A histidine at the end of a strand, followed directly by a proline, marked one side of this site on the ribonuclease P protein component from Leptolinea. A helix rich in charged and polar residues formed the other. The binder was a nanobody, numbered sequentially along its chain, as was the target.

Target sequence: MKRRFRLTRSNDIKRVRRAGKSYAHPLVVLVVSTASENTHRIAIITGKSVGGAVERNLIRRRLRAICDHLLPEMKPGFEAVLIARGPSQKAEFRDLENVVSSVFQRAGLINISNG

Starting nanobody: QVQLQESGGGLVQAGDSLRLSCTTSGSTFSRLTMGWFRQAPGEEREFGASIFSSGLTFYADSVKGRFTISRDNAKNTVYLQMNSLKAEDTAVYYCAAGEKFAGDSDEGAGYWGQGTQVTVSS

Folding the sequences together gives this model.
């Protein structure tokens, strides 16, 4: 994921998690706040429920790759935190991709592609 | 194209068990997320249970602990074992599938069966 699309500052991540609107699935949670026009930035968080450092790094890498695939479809004007839940470590990449796409759609941040 | 065919519905007494089956044809069953939805008369269709291609399962709170979803990839079939049936479980049960099916709602469920009636009398 290109650096300009990453939410990296601790205070920004905390603000979004605290005040944002949540869109949940058993595998992930997406927390979203509105932001200035023409920006969208995403933080990816894996907690200890996902597993050890190796498991968390793997899931983070997969979620980052999924977000990269979705970027062309995303509407600007948001900051988000994508949080992996424990069961995500048992999901296949394709299932996780569909789930992440779904929570972005529920949040109104992408449209379902027809093709 | 994916075609879905439900079977196993019927009339049972409260407390009974029933197993529904849904067979897929003409497609790549192993890539599909499969699920069961139900619609009581005058109600909106509601999510019941789902199973990812990986075998991960999800359940609506109203059926958790009583219903079990499973899949048999060799038979291209998904099952719904319904135990401890209640009158409020009376509905038409629909099998649903999709490669992009999210598995906790009807989002991404692109293929649907015709439904099978389950009636639970008290």
């Amino acid at each position: 994921m290109k650096r300009r699309f990453r939410l990296t500052r601790s205070n920004d991540i905390k603000r979004v998690r605290r005040a944002g609107k949540s869109y949940a699935h058993p595998l992930v949670v997406l927390v979203v706040s509105t932001a200035s026009e023409n920006t969208h930035r995403i933080a990816i968080i894996t907690g200890k429920s996902v597993g050890g450092a190796v498991e968390r790094n793997l899931i983070r890498r997969r979620l980052r790759a999924i977000c990269d695939h979705l970027l062309p479809e995303m509407k600007p004007g948001f900051e988000a935190v994508l949080i992996a839940r424990g069961p995500s470590q048992k999901a296949e990449f394709r299932d996780l991709e569909n789930v992440v796409s779904s929570v972005f759609q529920r949040a109104g941040l992408i449209n379902i592609s027809n093709g | 194209q994916v075609q879905l065919q439900e079977s196993g519905g019927g009339l049972v007494q409260a407390g009974d068990s029933l197993r529904l089956s849904c067979t897929t044809s003409g497609s790549t069953f192993s890539r599909l997320t499969m699920g069961w939805f139900r619609q009581a008369p005058g109600e909106e269709r509601e999510f019941g249970a789902s199973i990812f291609s990986s075998g991960l399962t999800f359940y609506a709170d109203s059926v958790k602990g009583r219903f079990t979803i499973s899949r048999d990839n060799a038979k291209n079939t998904v099952y719904l074992q319904m135990n401890s049936l209640k009158a409020e479980d009376t509905a038409v049960y629909y099998c649903a599938a999709g490669e992009k099916f999210a598995g906790d709602s009807d989002e991404g469920a692109g293929y649907w069966g015709q439904g099978t009636q389950v009636t639970v009398s008290s």

All structures and binding outcomes came from computational prediction, with nothing measured at the bench. Each variant was made from, and compared with, the best design so far, called the parent.

## Variant 1

The first swaps were Thr33 to Asn in CDR1 and Ser105 to Tyr in CDR3. Thr33 had no steady contact, and Ser105 grazed target Arg106. The pair was classified as neutral for predicted affinity and was not kept. Tyr105 packed on target Arg106 and Asn33 brushed target Arg94 and Asn98, but binder Asp104 lost its salt bridge to Arg106. Gains and losses may have cancelled.

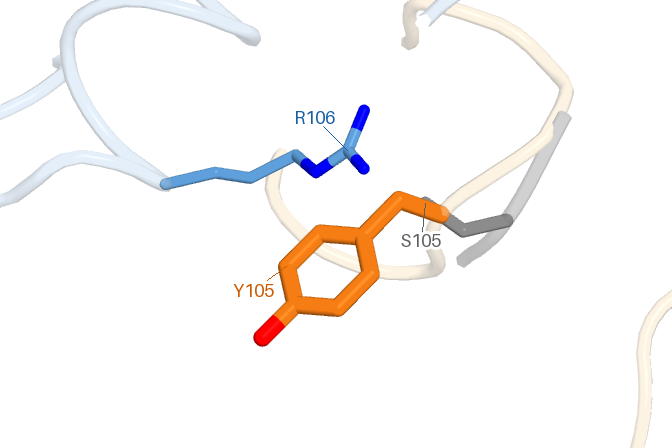
Ser105 to Tyr beside target Arg106, with the old side chain in gray, the new one in orange and target residues in blue. These views use one predicted model apiece and draw its polar contacts as dashes; the description keeps to bonds found in a majority of the models.

## Variant 2

Ser53 to Gly in CDR2 was combined with Asp104 to Phe in CDR3. Ser53 had skimmed target Glu92 and Asp95, while Asp104 lay on target His25 and Pro26 and formed a salt bridge with Arg106. With both included, the binder was predicted to outbind the parent, and it became the new parent. Gly53 made no steady contact, Phe104 covered target Ala24, His25 and Pro26, and binder Ala102 settled against target Asn98 and Val99. An aromatic ring plausibly suited the histidine and proline, although neither swap was tested alone.

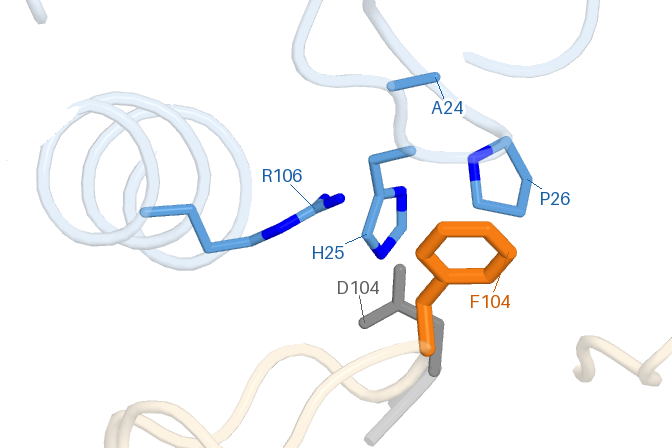
Asp104 to Phe with target Ala24, His25, Pro26 and Arg106.

## Variant 3

Arg31 to Lys changed a CDR1 residue that rested against the like-charged target Arg94. Modelled binding was about as strong as in the parent, which was retained. Lys31 only grazed Arg94, so any relief from repulsion may have been offset by lost packing.

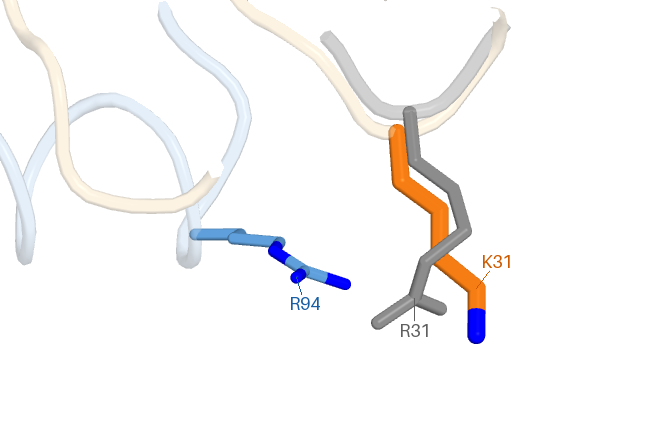
Arg31 to Lys near target Arg94.

## Variant 4

Lys100 to Gln altered a CDR3 residue in faint contact with target Asn98. The prediction left the binder holding the target less tightly, and the swap was dropped. Gln100 brushed Asn98 and the target's C-terminal Ile112, Ser113 and Gly115. These light contacts did not explain the decline.

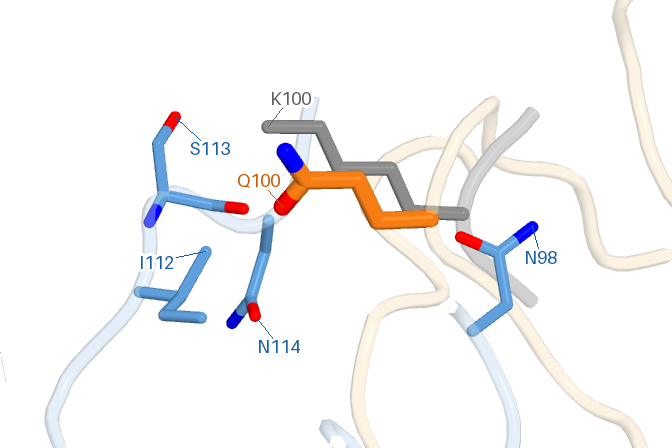
Lys100 to Gln with target Asn98, Ile112, Ser113 and Asn114.

## Variant 5

Arg31 to Asp and Lys100 to Asn removed two positive charges, one against target Arg94 and one at the edge of target Asn98. Together they made the binder far less sticky in the model and were discarded. Asp31 formed no salt bridge with Arg94 despite its opposite charge. Both new residues made only glancing contact, and binder Ala102 stopped packing on Asn98. The loss could not be assigned to either swap.

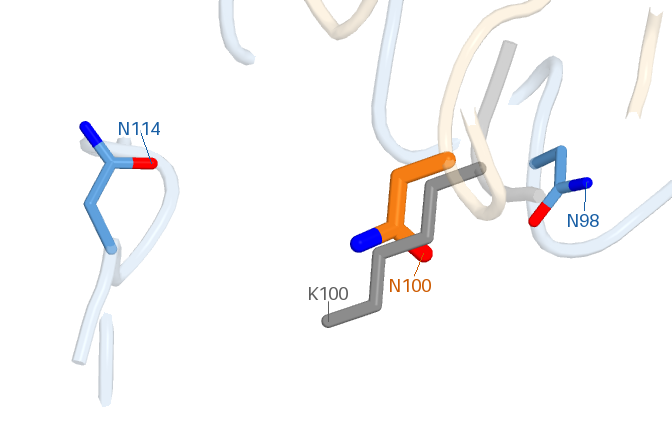
Lys100 to Asn with target Asn98 and Asn114.

## Variant 6

Glu107 to Arg reversed the charge of a CDR3 residue packed against target Gln105 and Arg106. The swap impaired predicted binding and was set aside. Arg107 kept only light contact with both, probably because a positive side chain was unwelcome beside the target's arginine.

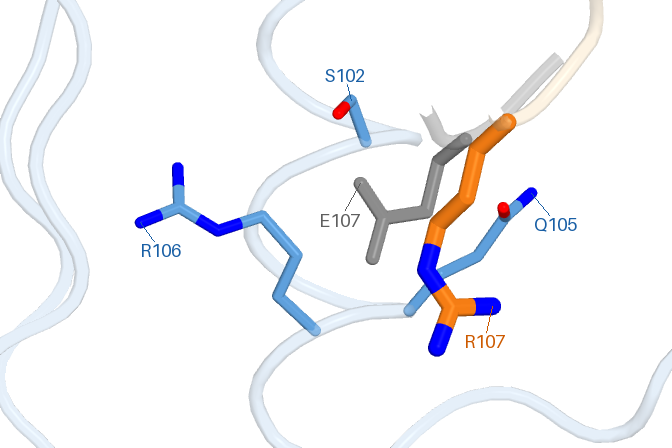
Glu107 to Arg with target Ser102, Gln105 and Arg106.

## Variant 7

Gly103 to Leu added a side chain where CDR3 passed lightly over target His25. It was classified as strongly reducing predicted affinity, and the parent stayed. The model could not place this binder reliably. Glycine may have provided clearance or a backbone conformation needed between binder Ala102 and Phe104, both of which contacted His25.

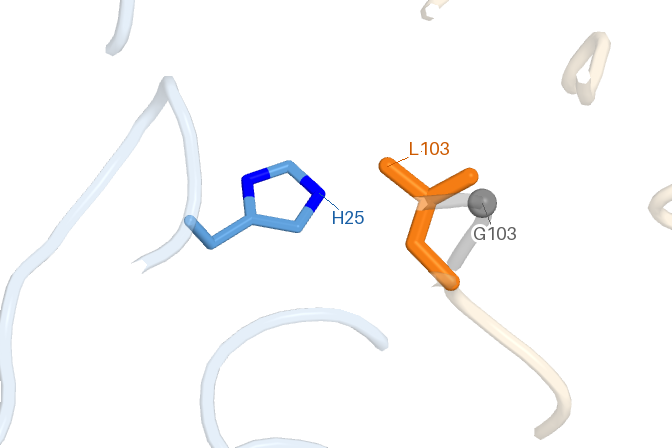
Gly103 to Leu near target His25.

## Variant 8

Phe104 to Leu replaced the ring covering target Ala24, His25 and Pro26. Carrying this swap, the binder was expected to underperform the parent, so Phe104 remained. Leu104 still packed on His25 and Pro26 but no longer on Ala24, and binder Glu107 lost its packing on target Arg106. A broad, flat side chain seemed to fit this patch better than a branched one.

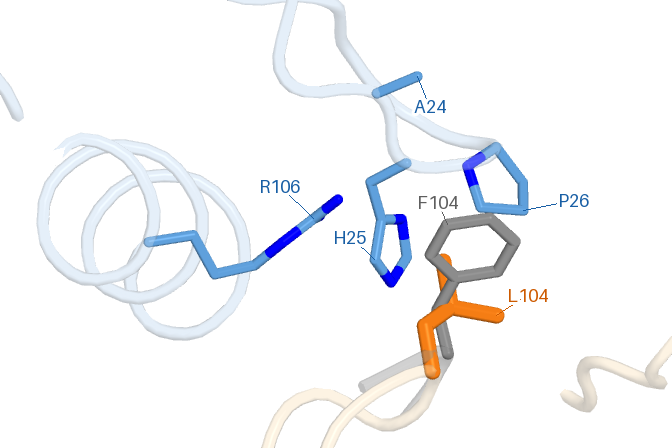
Phe104 to Leu with target Ala24, His25, Pro26 and Arg106.

## Variant 9

Arg31 to Phe was paired with Ala102 to Leu. Arg31 had leaned on target Arg94, while Ala102, in CDR3, hydrogen-bonded through its backbone to target His25 and packed on Asn98 and Val99. Computed binding was much weaker than in the parent, and neither swap was kept.

Phe31 scarcely reached Arg94. Leu102 retained the alanine's contacts and added target Ser102, but in CDR2, Ser54 lost its hydrogen bond to target Asp95 and Phe58 came off His25. The larger leucine may have shifted the binder, although a contribution from Phe31 could not be excluded.

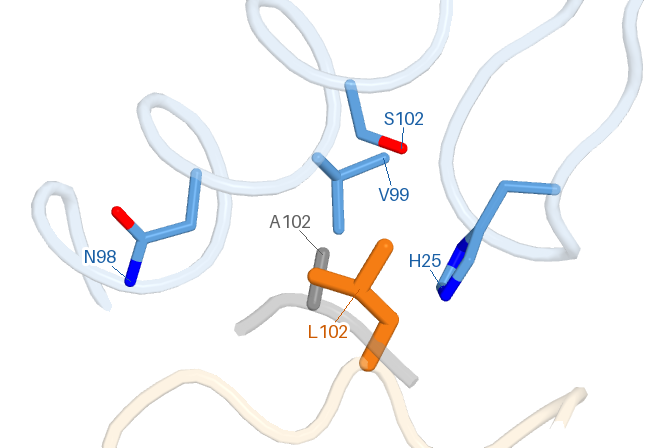
Ala102 to Leu with target His25, Asn98, Val99 and Ser102.

## Variant 10

Phe58 to Leu in CDR2 accompanied Gly103 to Arg. Phe58 had packed on target His25, Pro26 and Leu27, and Gly103 had just reached His25. The pair left the binder predicted to bind far less tightly and was discarded. No dependable binding pose emerged. The resemblance to variant 7 suggested that bulk at position 103 was responsible, but the swaps were not separated here.

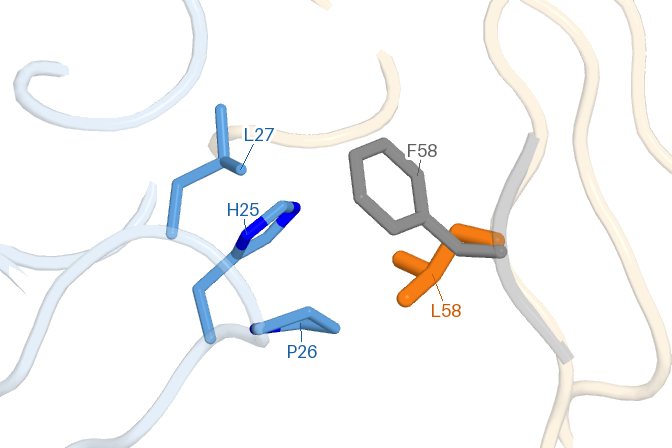
Phe58 to Leu with target His25, Pro26 and Leu27, the variant being laid onto the parent's pose.

## Variant 11

Ser54 to Asp changed a residue that packed on target Glu92 and hydrogen-bonded to Asp95. In the model, the binder was about as sticky as the parent, which stayed in place. Asp54 lay close to both acidic residues, and binder Phe52 gained packing on target Leu27. The contacts did not clearly explain why the like charges were tolerated.

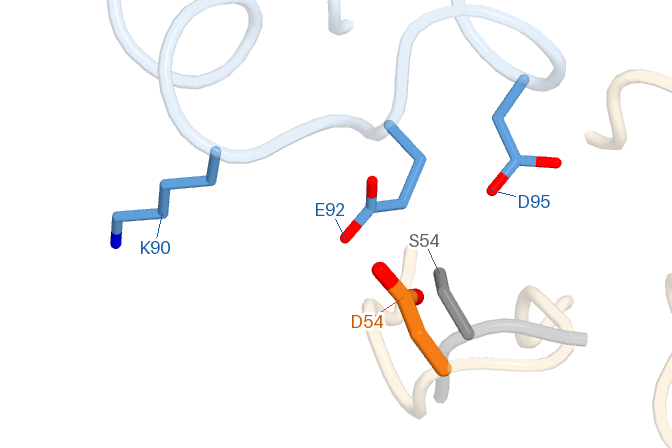
Ser54 to Asp with target Lys90, Glu92 and Asp95.

## Variant 12

Gly108 to Asp introduced a side chain at a CDR3 position with no steady target contact. The swap improved predicted binding and was carried forward in a new parent. Asp108 hydrogen-bonded to target Ser102, while binder Phe52 and Phe104 gained packing on target Leu27 and Arg106, respectively. The new polar anchor on the helix apparently outweighed the loss of the Ser54 hydrogen bond and of Glu107's packing on Arg106.

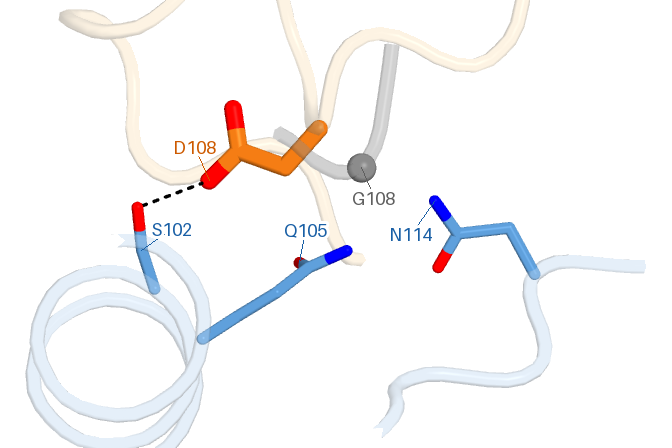
Gly108 to Asp with target Ser102, Gln105 and Asn114.

## Variant 13

Lys100 to Ile put a hydrophobic residue where the lysine had grazed target Asn98. It was classified as sharply reducing predicted affinity and was dropped. Ile100 packed on target Ile112 and Asn114. Binder Ser54 regained its hydrogen bond, but Phe52, Leu56 and Phe104 lost packing on target Leu27, Lys90 and Arg106, respectively. Engaging the target's tail may have disturbed the fit elsewhere.

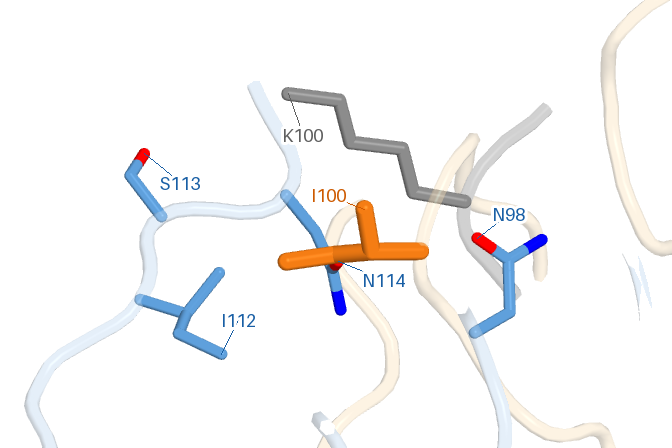
Lys100 to Ile with target Asn98, Ile112, Ser113 and Asn114.

## Variant 14

Phe58 to Leu was now made alone, in a parent whose Phe58 packed on target Pro26 and Leu27. With this swap included, the binder was predicted to outbind the parent, which it replaced. Leu58 packed only on Pro26, and binder Ser54 recovered its hydrogen bond to target Asp95, although Phe52 and Phe104 gave up their contacts with target Leu27 and Arg106. The smaller side chain may have let CDR2 sit more comfortably. This result also pointed to Gly103 to Arg as the problem in variant 10, though the parents differed.

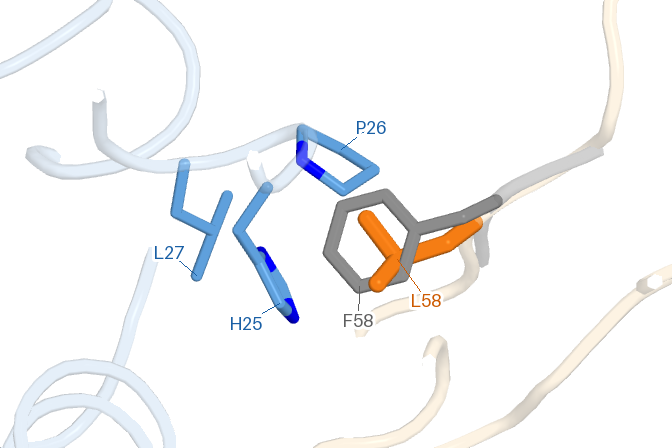
Phe58 to Leu with target His25, Pro26 and Leu27.

## Variant 15

Phe104 to Ile exchanged the ring on target His25 and Pro26 for a beta-branched side chain. Modelled binding was weaker than in the parent, and the swap was not kept. Ile104 touched the same two residues, but binder Ala102 lost its packing on target Asn98, and Leu56 traded target Lys90 for Leu27. As with leucine, an aliphatic group seemed a poorer match than the ring.

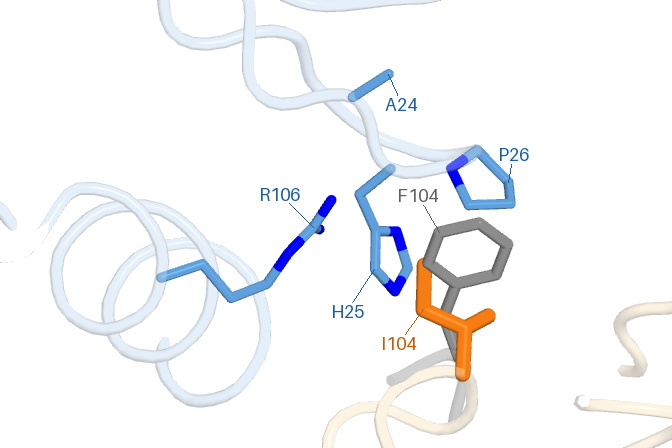
Phe104 to Ile with target Ala24, His25, Pro26 and Arg106.

## Variant 16

Leu56 to Lys placed a charge on a CDR2 residue packed against target Lys90 and Ala91. The binder was predicted to hold less tightly, so Leu56 remained. Lys56 only skimmed Lys90. The swap probably sacrificed nonpolar packing while bringing two positive charges together.

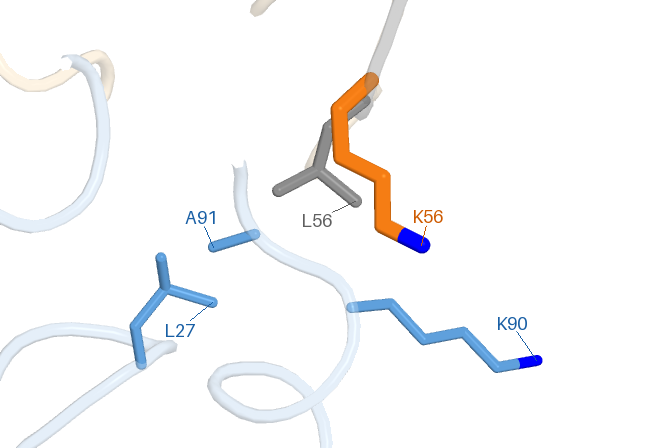
Leu56 to Lys with target Leu27, Lys90 and Ala91.

## Variant 17

Lys100 to Thr shortened a side chain that lightly touched target Asn98, Ser113 and Asn114. The swap left the binder about equally sticky in the model, and the parent was retained. Thr100 grazed only Asn98, and binder Ala102 lost its packing there. Since neutral threonine was tolerated, charge alone could not readily account for the earlier losses at position 100.

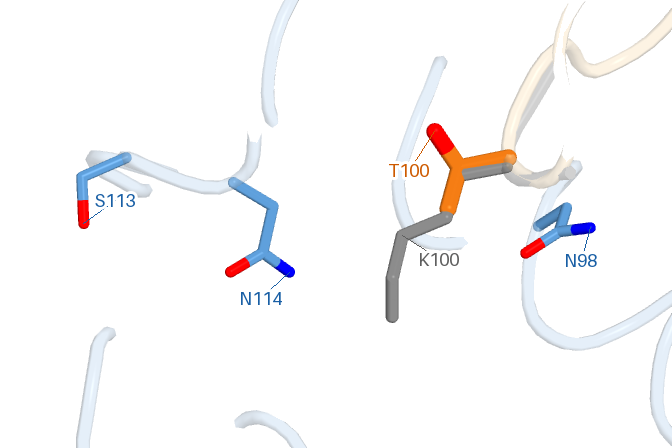
Lys100 to Thr with target Asn98, Ser113 and Asn114.

## Final design and target preferences

The best design was variant 14, carrying Ser53 to Gly, Phe58 to Leu, Asp104 to Phe and Gly108 to Asp. It was predicted to bind far better than the starting nanobody, with a confidently modelled interface.

Final nanobody: QVQLQESGGGLVQAGDSLRLSCTTSGSTFSRLTMGWFRQAPGEEREFGASIFGSGLTLYADSVKGRFTISRDNAKNTVYLQMNSLKAEDTAVYYCAAGEKFAGFSDEDAGYWGQGTQVTVSS

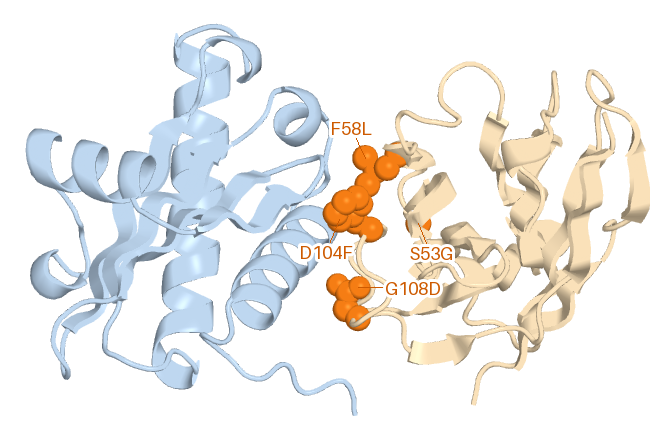
The whole final complex, with the target in pale blue, the binder in pale orange and side chains differing from the start as orange spheres.

Around target His25 and Pro26, the predictions favored an aromatic ring at binder position 104, leucine at 58 and glycine at 103. Binder Ala102 linked this patch to the helix, bonding to His25 through its backbone and packing on target Asn98 and Val99. Along the helix, they favored Asp108 as a hydrogen-bond partner for target Ser102, and nonpolar Leu56 against the adjoining Lys90 and Ala91. Binder Phe52 on target Asp95 and Val99, Ser54 bonded to Asp95, and the Glu99 backbone bonded to Asn98 completed the interface, although Ser54 tolerated aspartate and the other two were never varied.

The predictions disfavored bulk at binder position 103, branched aliphatic residues at 104, and positive charges at 56 or 107, which faced basic target residues. Position 100 was best left as lysine or threonine, and the extra contacts that glutamine or isoleucine made with the target's tail came with weaker predicted binding.